An exposed strand edge asks a binder for backbone hydrogen bonds, while the hydrophobic and charged side chains around it each need a different kind of partner. That was the problem posed by this site on the target, a phosphoesterase. Every structure and binding outcome here was predicted by computation, and none was measured.

The target sequence: MKYLIISDLHLSKPNKIPEIIINLAKEMKGIICAGDLTSKTVLEKLKEINKNLIVVKGNCDYLDLPEYLEFKIENKKIGVIHSNQFGRGNFEKIEEFANSKKLDVLIFGHTHQPLMEKKGNLLLINPGTLTGAVSGDGTKTEKTWVILEIGKEINAKINRL

The starting minibinder, 85 residues long: QRSFRLRFDPRRGAIVIEGRDGDGIVLSLSAGLRPDLDRREARRLIRSLIWQLAGLLTPRDVRRAEREEARFYREWRRWRRRHRQ

Folding the sequences together gives this model.
């Protein structure tokens, strides 16, 4: 099963969601968004594109969203958190959090930088910023997303526009 | 074919929504709750979780999930009293 992993859209309106993303999302089992949408109309648009939408609250979101979600797909335990709770880029605390929850995959955002890193049996995923939004530290960004495939094994790929 | 269940997990202090497809759990969604959430905040969070799963729910399943919300709130209040501060 394939999932579209996105984060840090930073859009007031959905008309700037790239068309390739809309088309991909329609073909996926679901969408997982690590937060910072940041408008209700963007949230509603994502739901229209794919009803199987999992989304957490980012630091710029003023939406009624959970801060952390944890779920199982094919006996794999997956967590989603924006990660602003740990400070920007605090990968030590992010890894510690994932291990405390015994996750197979932790999906996070906030840094606007794509990351894919395996630590033992744990896979850490940051899809980066879907729209190329500049992060708070001013670091240059690309438009990125992740395709996550879950079955017997977990496969993930960072994609760039 | 799919069934859904909303429950409170007192061991984790969490809302759990489990989707099943015949032979097993297809999706299990859980969110931890802060002990300091008031009733309105907790209700909004539960509604958000139900909304996220609404693509998997029939109107009958939505009504069932809403009935489970009342039971969840009672269990969560007991848990909150034990873990407040």
């Amino acid at each position: 099963m394939k999932y579209l992993i996105i984060s840090d859209l930073h859009l007031s309106k959905p008309n700037k969601i790239p068309e390739i993303i809309i088309n991909l999302a329609k073909e996926m089992k679901g969408i997982i968004c690590a937060g910072d949408l940041t408008s209700k109309t963007v949230l509603e648009k994502l739901k229209e594109i794919n009803k199987n939408l999992i989304v957490v609250k980012g630091n710029c979101d003023y939406l009624d969203l959970p801060e952390y979600l944890e779920f199982k797909i094919e006996n794999k335990k997956i967590g989603v958190i924006h990660s602003n709770q740990f400070g920007r880029g605090n990968f030590e605390k992010i890894e510690e959090f994932a291990n405390s929850k015994k996750l197979d995959v932790l999906i996070f955002g906030h840094t606007h930088q794509p990351l894919m890193e395996k630590k033992g049996n744990l896979l850490l995923i940051n899809p980066g910023t879907l729209t190329g939004a500049v992060s708070g530290d001013g670091t240059k960004t690309e438009k990125t997303w992740v395709i996550l495939e879950i079955g017997k094994e977990i496969n993930a790929k960072i994609n760039r526009l | 074919q799919r069934s859904f269940r909303l429950r409170f997990d007192p061991r984790r202090g969490a809302i759990v929504i489990e989707g099943r497809d015949g032979d097993g759990i297809v999706l299990s969604l859980s969110a931890g709750l802060r002990p300091d959430l008031d009733r309105r905040e907790a209700r909004r969070l539960i509604r958000s979780l139900i909304w996220q799963l609404a693509g998997l729910l029939t109107p009958r399943d939505v009504r069932r999930a809403e009935r489970e919300e009342a039971r969840f709130y009672r269990e969560w209040r007991r848990w909150r009293r034990r873990h407040r501060q």

In this first baseline, the binder's third strand paired with target Glu70 and Lys72. Its first helix ran past target Asp64 and Pro66 and set Trp51 against target Leu43, Lys47 and Leu53.

The first design, G55S+L56M, was predicted to be tolerated, with no real gain, so the baseline stayed. Binder Gly55, in a loop, had only grazed the target, whereas serine rested against target Lys51 and hydrogen-bonded to Asn52. The neighbouring methionine found no lasting partner.

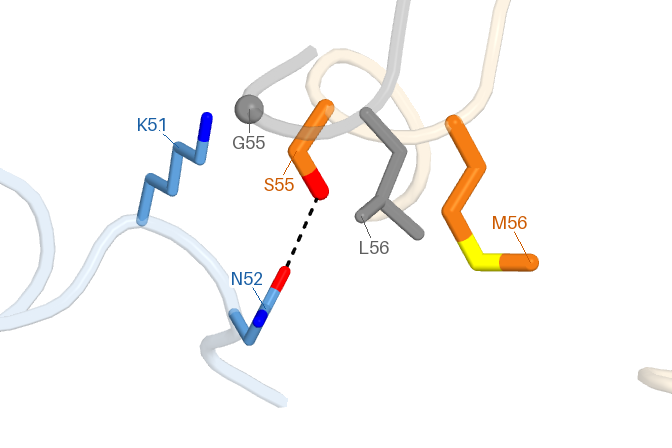
G55S+L56M is shown near target Lys51 and Asn52, with old side chains in gray, new ones in orange and target residues in blue. Dashes in these pictures mark polar contacts in a single prediction; the description keeps to bonds found in a majority of the models.

With L29A+L45K, the design was expected to be a weaker binder. Binder Leu29, on the third strand, had covered target Leu69 and Phe71, and helical Leu45 had covered target Pro66. The variant could not be placed reliably, so lost hydrophobic contact was only a plausible explanation.

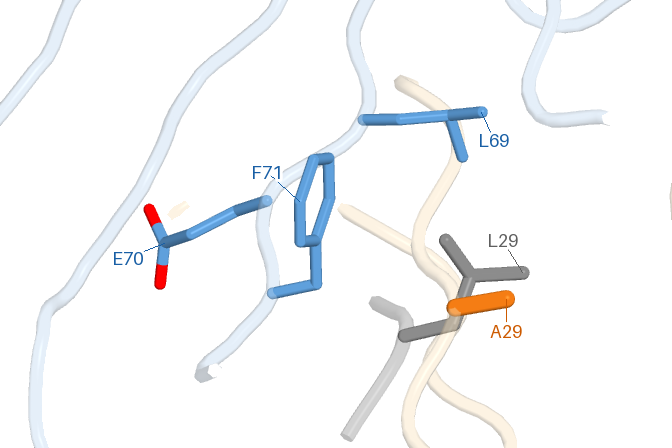
L29A is overlaid on the earlier pose, beside target Leu69, Glu70 and Phe71.

R44K+L56S was predicted to be advantageous and became the baseline. In the binder's first helix, Lys44 still lay against target Asp64, though without arginine's salt bridge in this model. Binder Ser56 gave up leucine's faint contact with target Asn52. These contacts did not explain the gain, and neither substitution was tested alone.

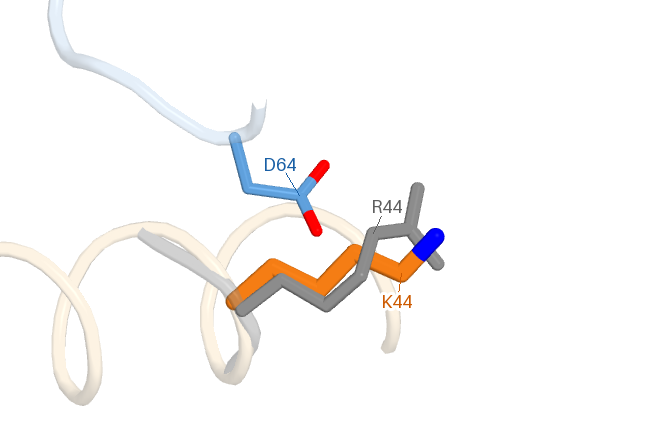
R44K appears beside target Asp64.

Next came L29N+S48M, predicted to be damaging. Polar asparagine lost the leucine's contacts with target Ile54 and Phe71. On the helix, methionine reached target Asp64 and Leu65 but sacrificed serine's hydrogen bond to the Asp64 backbone. Either loss could have been responsible.

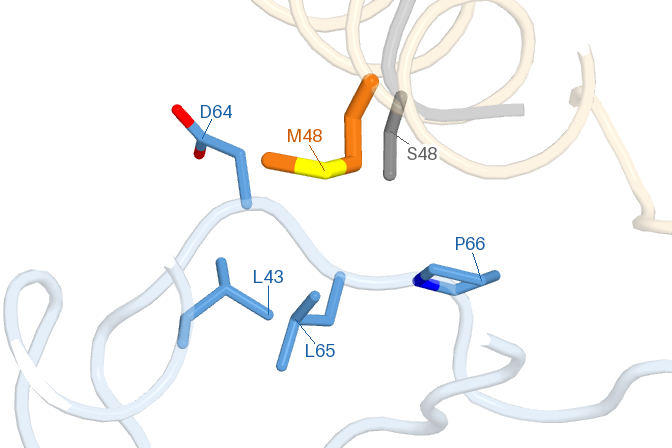
S48M is drawn with target Leu43, Asp64, Leu65 and Pro66.

R12D+L45Y was expected to give a weaker binder. The binder's loop residue Arg12 had formed a salt bridge with target Glu70, despite sitting near the target's positive Lys77, and aspartate engaged neither. Binder Tyr45 spread across target Leu65 and Pro66. The missing salt bridge may have outweighed that wider contact, or the ring may have fitted poorly.

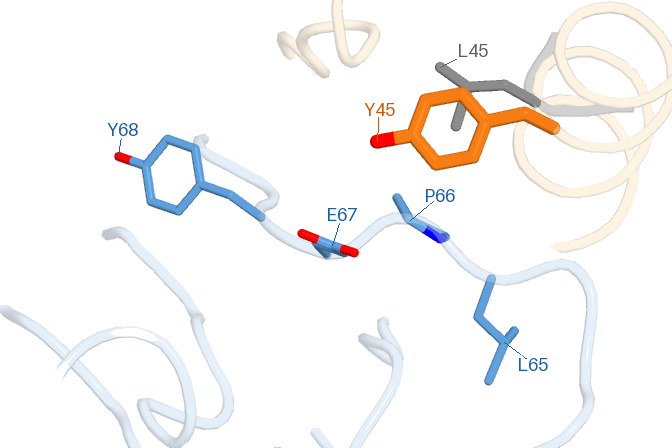
L45Y is shown with target Leu65, Pro66, Glu67 and Tyr68.

The design carrying I25T+V26A was expected to be a much stronger binder, and it became the baseline, retaining R44K+L56S. Neither of these third-strand positions had made a consistent contact before. Now the threonine hydroxyl hydrogen-bonded to target Lys29, while the alanine remained without a partner. Nearby, binder Asp21 gained a salt bridge to that lysine and leaned on target Asn52, which also hydrogen-bonded to the backbone of binder Gly22. The pair seemed to have organized a polar network, although their separate shares were unknown.

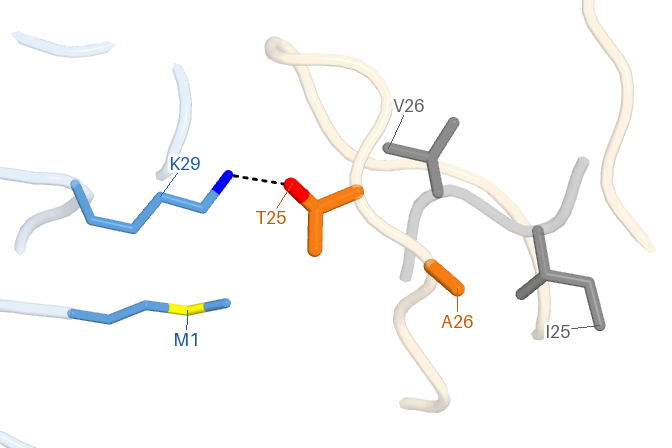
I25T+V26A is shown near target Met1 and Lys29, with the old binder overlaid on the new pose.

D21E+L27I was predicted to be severely damaging. Binder Glu21 kept the salt bridge to target Lys29, but Ile27, on the third strand, lost leucine's contact with target Phe71. Binder Asp23 and Thr25 also let go of target Lys29, and positions 21 and 22 left target Asn52. Two conservative substitutions had apparently disturbed the whole neighbourhood.

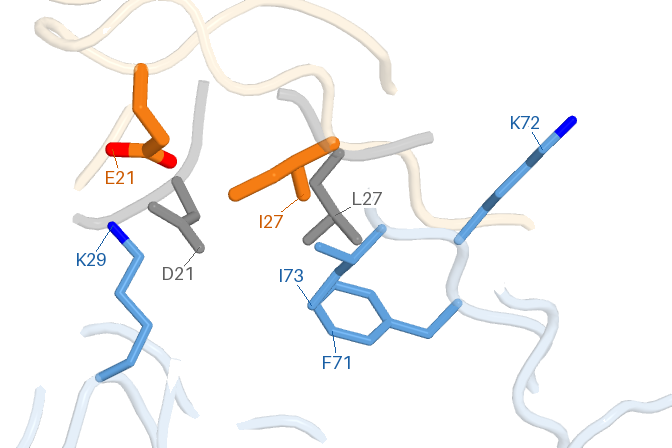
D21E+L27I is drawn with target Lys29, Phe71, Lys72 and Ile73, with the old binder overlaid on the new pose.

A far weaker binder was expected from D23E+W51A. Alanine could not replace the broad tryptophan ring against target Leu43, Lys47 and Leu53, and the backbone hydrogen bond to Lys47 vanished too. In the binder's loop, Glu23 still paired with target Lys29 but lost aspartate's hydrogen bond to target Asn52. Removing the ring was a likely cost, although the polar network frayed as well.

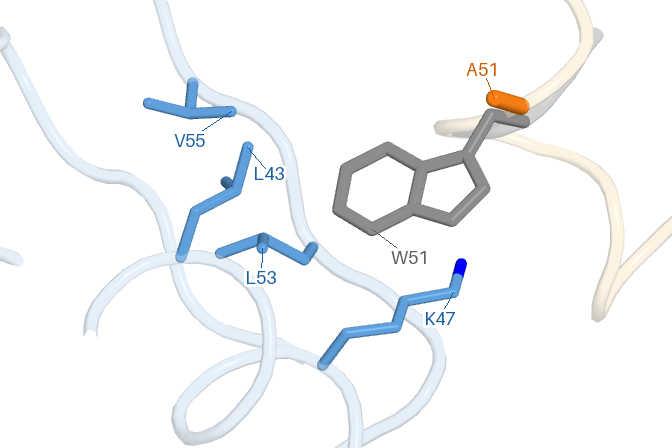
W51A appears with target Leu43, Lys47, Leu53 and Val55.

L27I+A54Q was predicted to be tolerated, leaving the baseline in place. This time binder Ile27 held on to target Phe71, and helical Gln54 reached target Lys47, which alanine had not. Parts of the polar network disappeared, perhaps offset by new contacts such as a salt bridge from binder Arg20 to target Glu74. The effect of L27I thus seemed to depend on context.

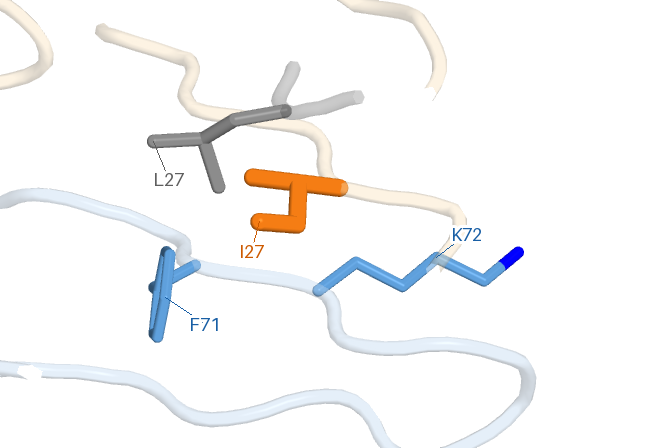
L27I is shown beside target Phe71 and Lys72.

With D21E+A65I, the design was expected to be about as strong a binder, and it was not kept. Binder Glu21 again paired with target Lys29 while neighbouring polar contacts fell away, and position 65, in the second helix, stayed off the interface. A new backbone hydrogen bond between binder Ala26 and target Glu74 may have compensated. D21E, too, was not invariably costly.

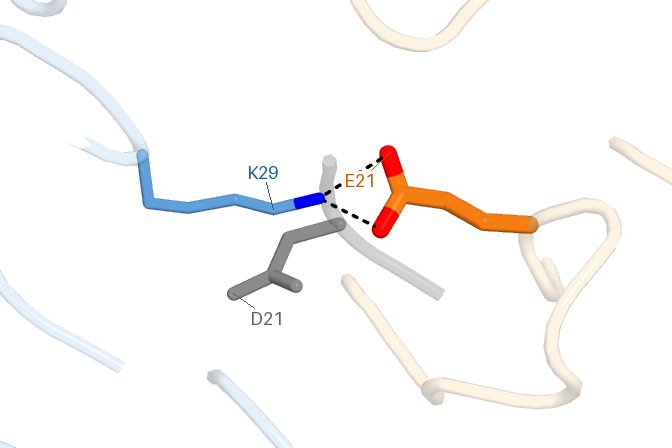
D21E is drawn beside target Lys29, with the old binder overlaid on the new pose.

R34H+G55S was predicted to be highly damaging. The binder's loop residue Arg34 had lain along target Glu67 and formed a salt bridge with it, and the shorter, mostly neutral histidine did neither. The backbone bond from binder Gly32 to target Tyr68 also went, as did a salt bridge that binder Lys44 made to target Asp64 in this baseline. Binder Ser55, like glycine, only brushed target Lys47 and Lys51. Since G55S had been tolerated in another pairing, R34H was the likelier cause.

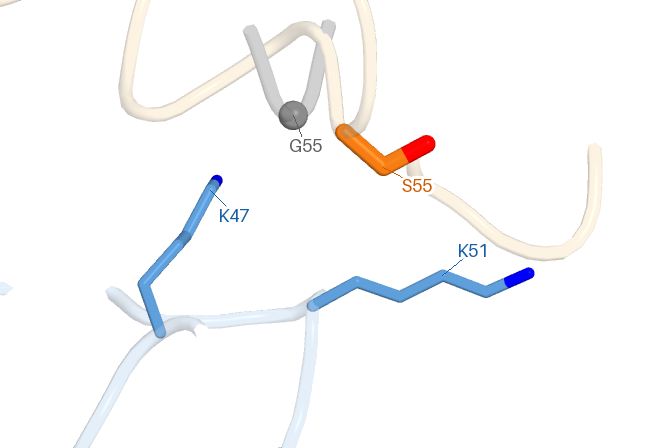
G55S appears near target Lys47 and Lys51.

The D23T+W51K design was expected to be a much weaker binder. The new lysine preserved the backbone hydrogen bond to target Lys47 but none of tryptophan's packing. Binder Thr23 offered target Lys29 a hydrogen bond in place of a salt bridge and lost target Asn52. This again suggested that the ring mattered, but both tryptophan replacements came with a change at binder position 23.

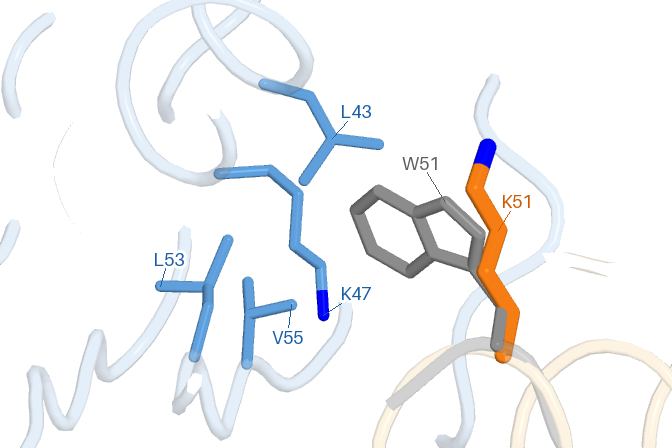
W51K is shown with target Leu43, Lys47, Leu53 and Val55.

K44R+L45M was predicted to be neutral and was not carried forward. Arginine matched lysine's packing and salt bridge at target Asp64, and methionine covered target Pro66 as leucine had. Preserving charge at one position and hydrophobicity at the other appeared sufficient.

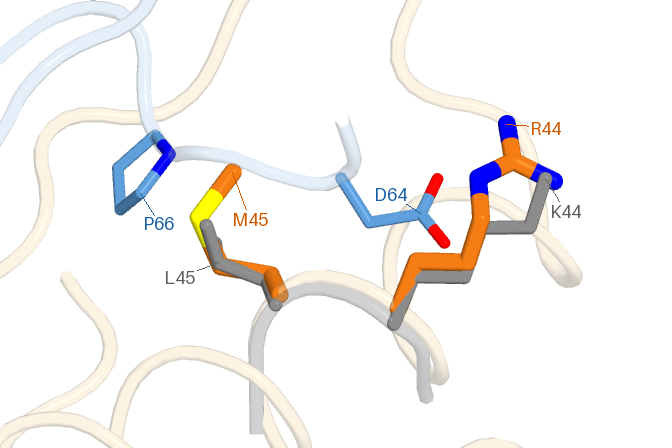
K44R+L45M is drawn beside target Asp64 and Pro66.

For D21P+L49Y, the prediction was a far weaker binder. Binder Asp21, on the second strand, had engaged target Lys29 and Asn52, while helical Leu49 had scarcely reached target Leu69. No dependable model of the complex emerged. Proline removes the charge and might have distorted the strand, or the larger tyrosine might have crowded the interface.

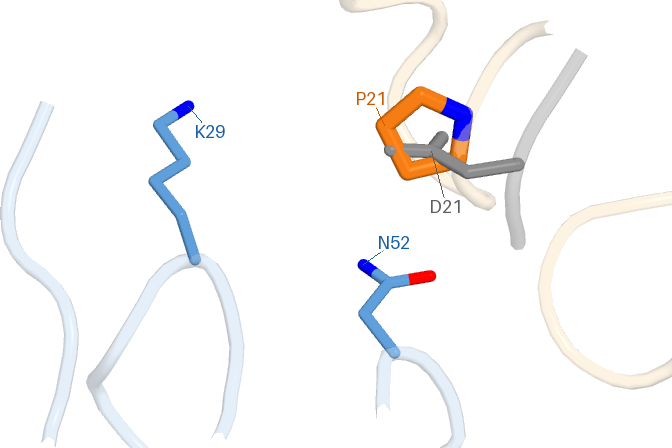
D21P appears with target Lys29 and Asn52.

G32V+K44M was predicted to be damaging. In the binder's loop, valine touched target Tyr68 but lost the backbone hydrogen bond that glycine had made there, perhaps because it permits fewer conformations. Methionine still lay against target Asp64 but had no charge for a salt bridge. At both positions, packing remained where there had been a polar bond.

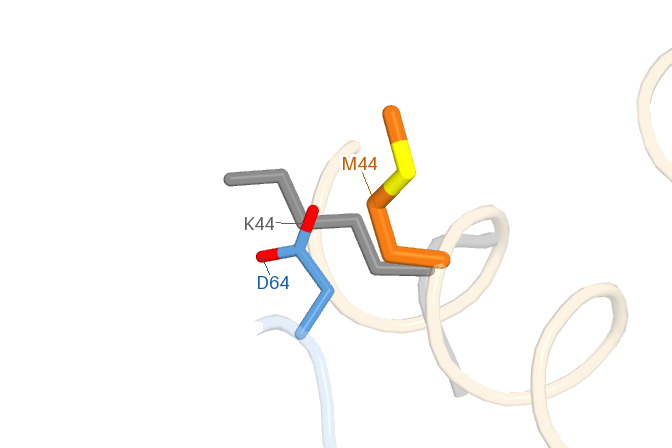
K44M is shown beside target Asp64.

T25V+G55H was expected to yield a much weaker binder. Valine resembles threonine in shape but lacks the hydroxyl, and it lost the hydrogen bond to target Lys29, settling against target Met1. Binder Asp21 and Gly22 also parted from target Asn52. This supported a role for the hydroxyl, although binder His55, now resting on target Lys51, could have contributed.

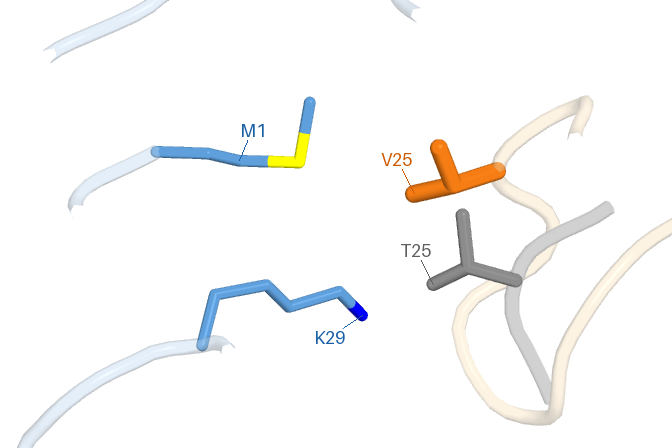
T25V is drawn with target Met1 and Lys29.

The best design overall was therefore I25T+V26A+R44K+L56S, expected to be a far stronger binder than the starting one, with a confidently modelled interface.

Its sequence: QRSFRLRFDPRRGAIVIEGRDGDGTALSLSAGLRPDLDRREARKLIRSLIWQLAGSLTPRDVRRAEREEARFYREWRRWRRRHRQ

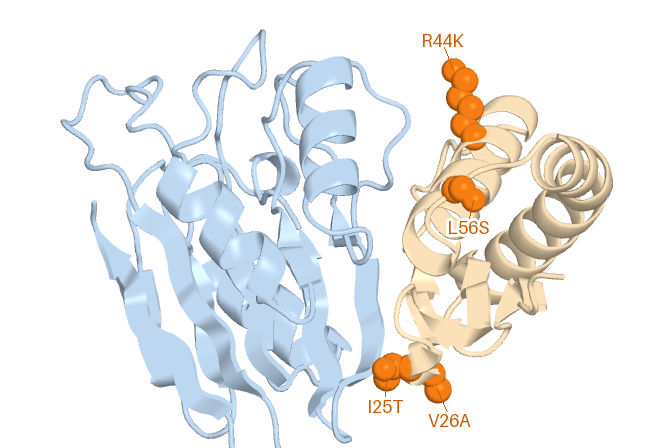
The whole final complex is shown with the target in pale blue, the binder in pale orange and side chains that differ from the start as orange spheres.

What, then, did the predictions favor? They favored a backbone paired with the target's edge, through binder Ser30 to target Glu70 and binder Gly32 to target Tyr68. Hydrophobic side chains suited binder positions 27 and 29 over target Phe71, and position 45 over target Pro66. The helix was best served by keeping the large aromatic Trp51 against target Leu43, Lys47 and Leu53, with binder Ser48 and Gln52 hydrogen-bonding to the target's backbone.

Around that core, the predictions favored acidic residues at binder positions 21 and 23 and a hydroxyl at 25, gathered about target Lys29 and Asn52. They also favored positive residues at binder positions 12, 34 and 44, facing target Glu70, Glu67 and Asp64 respectively. Because substitutions came in pairs, these individual roles remained inferences. The changes to avoid were those that stripped hydrophobic cover, removed a complementary charge, or traded a backbone hydrogen bond for extra bulk.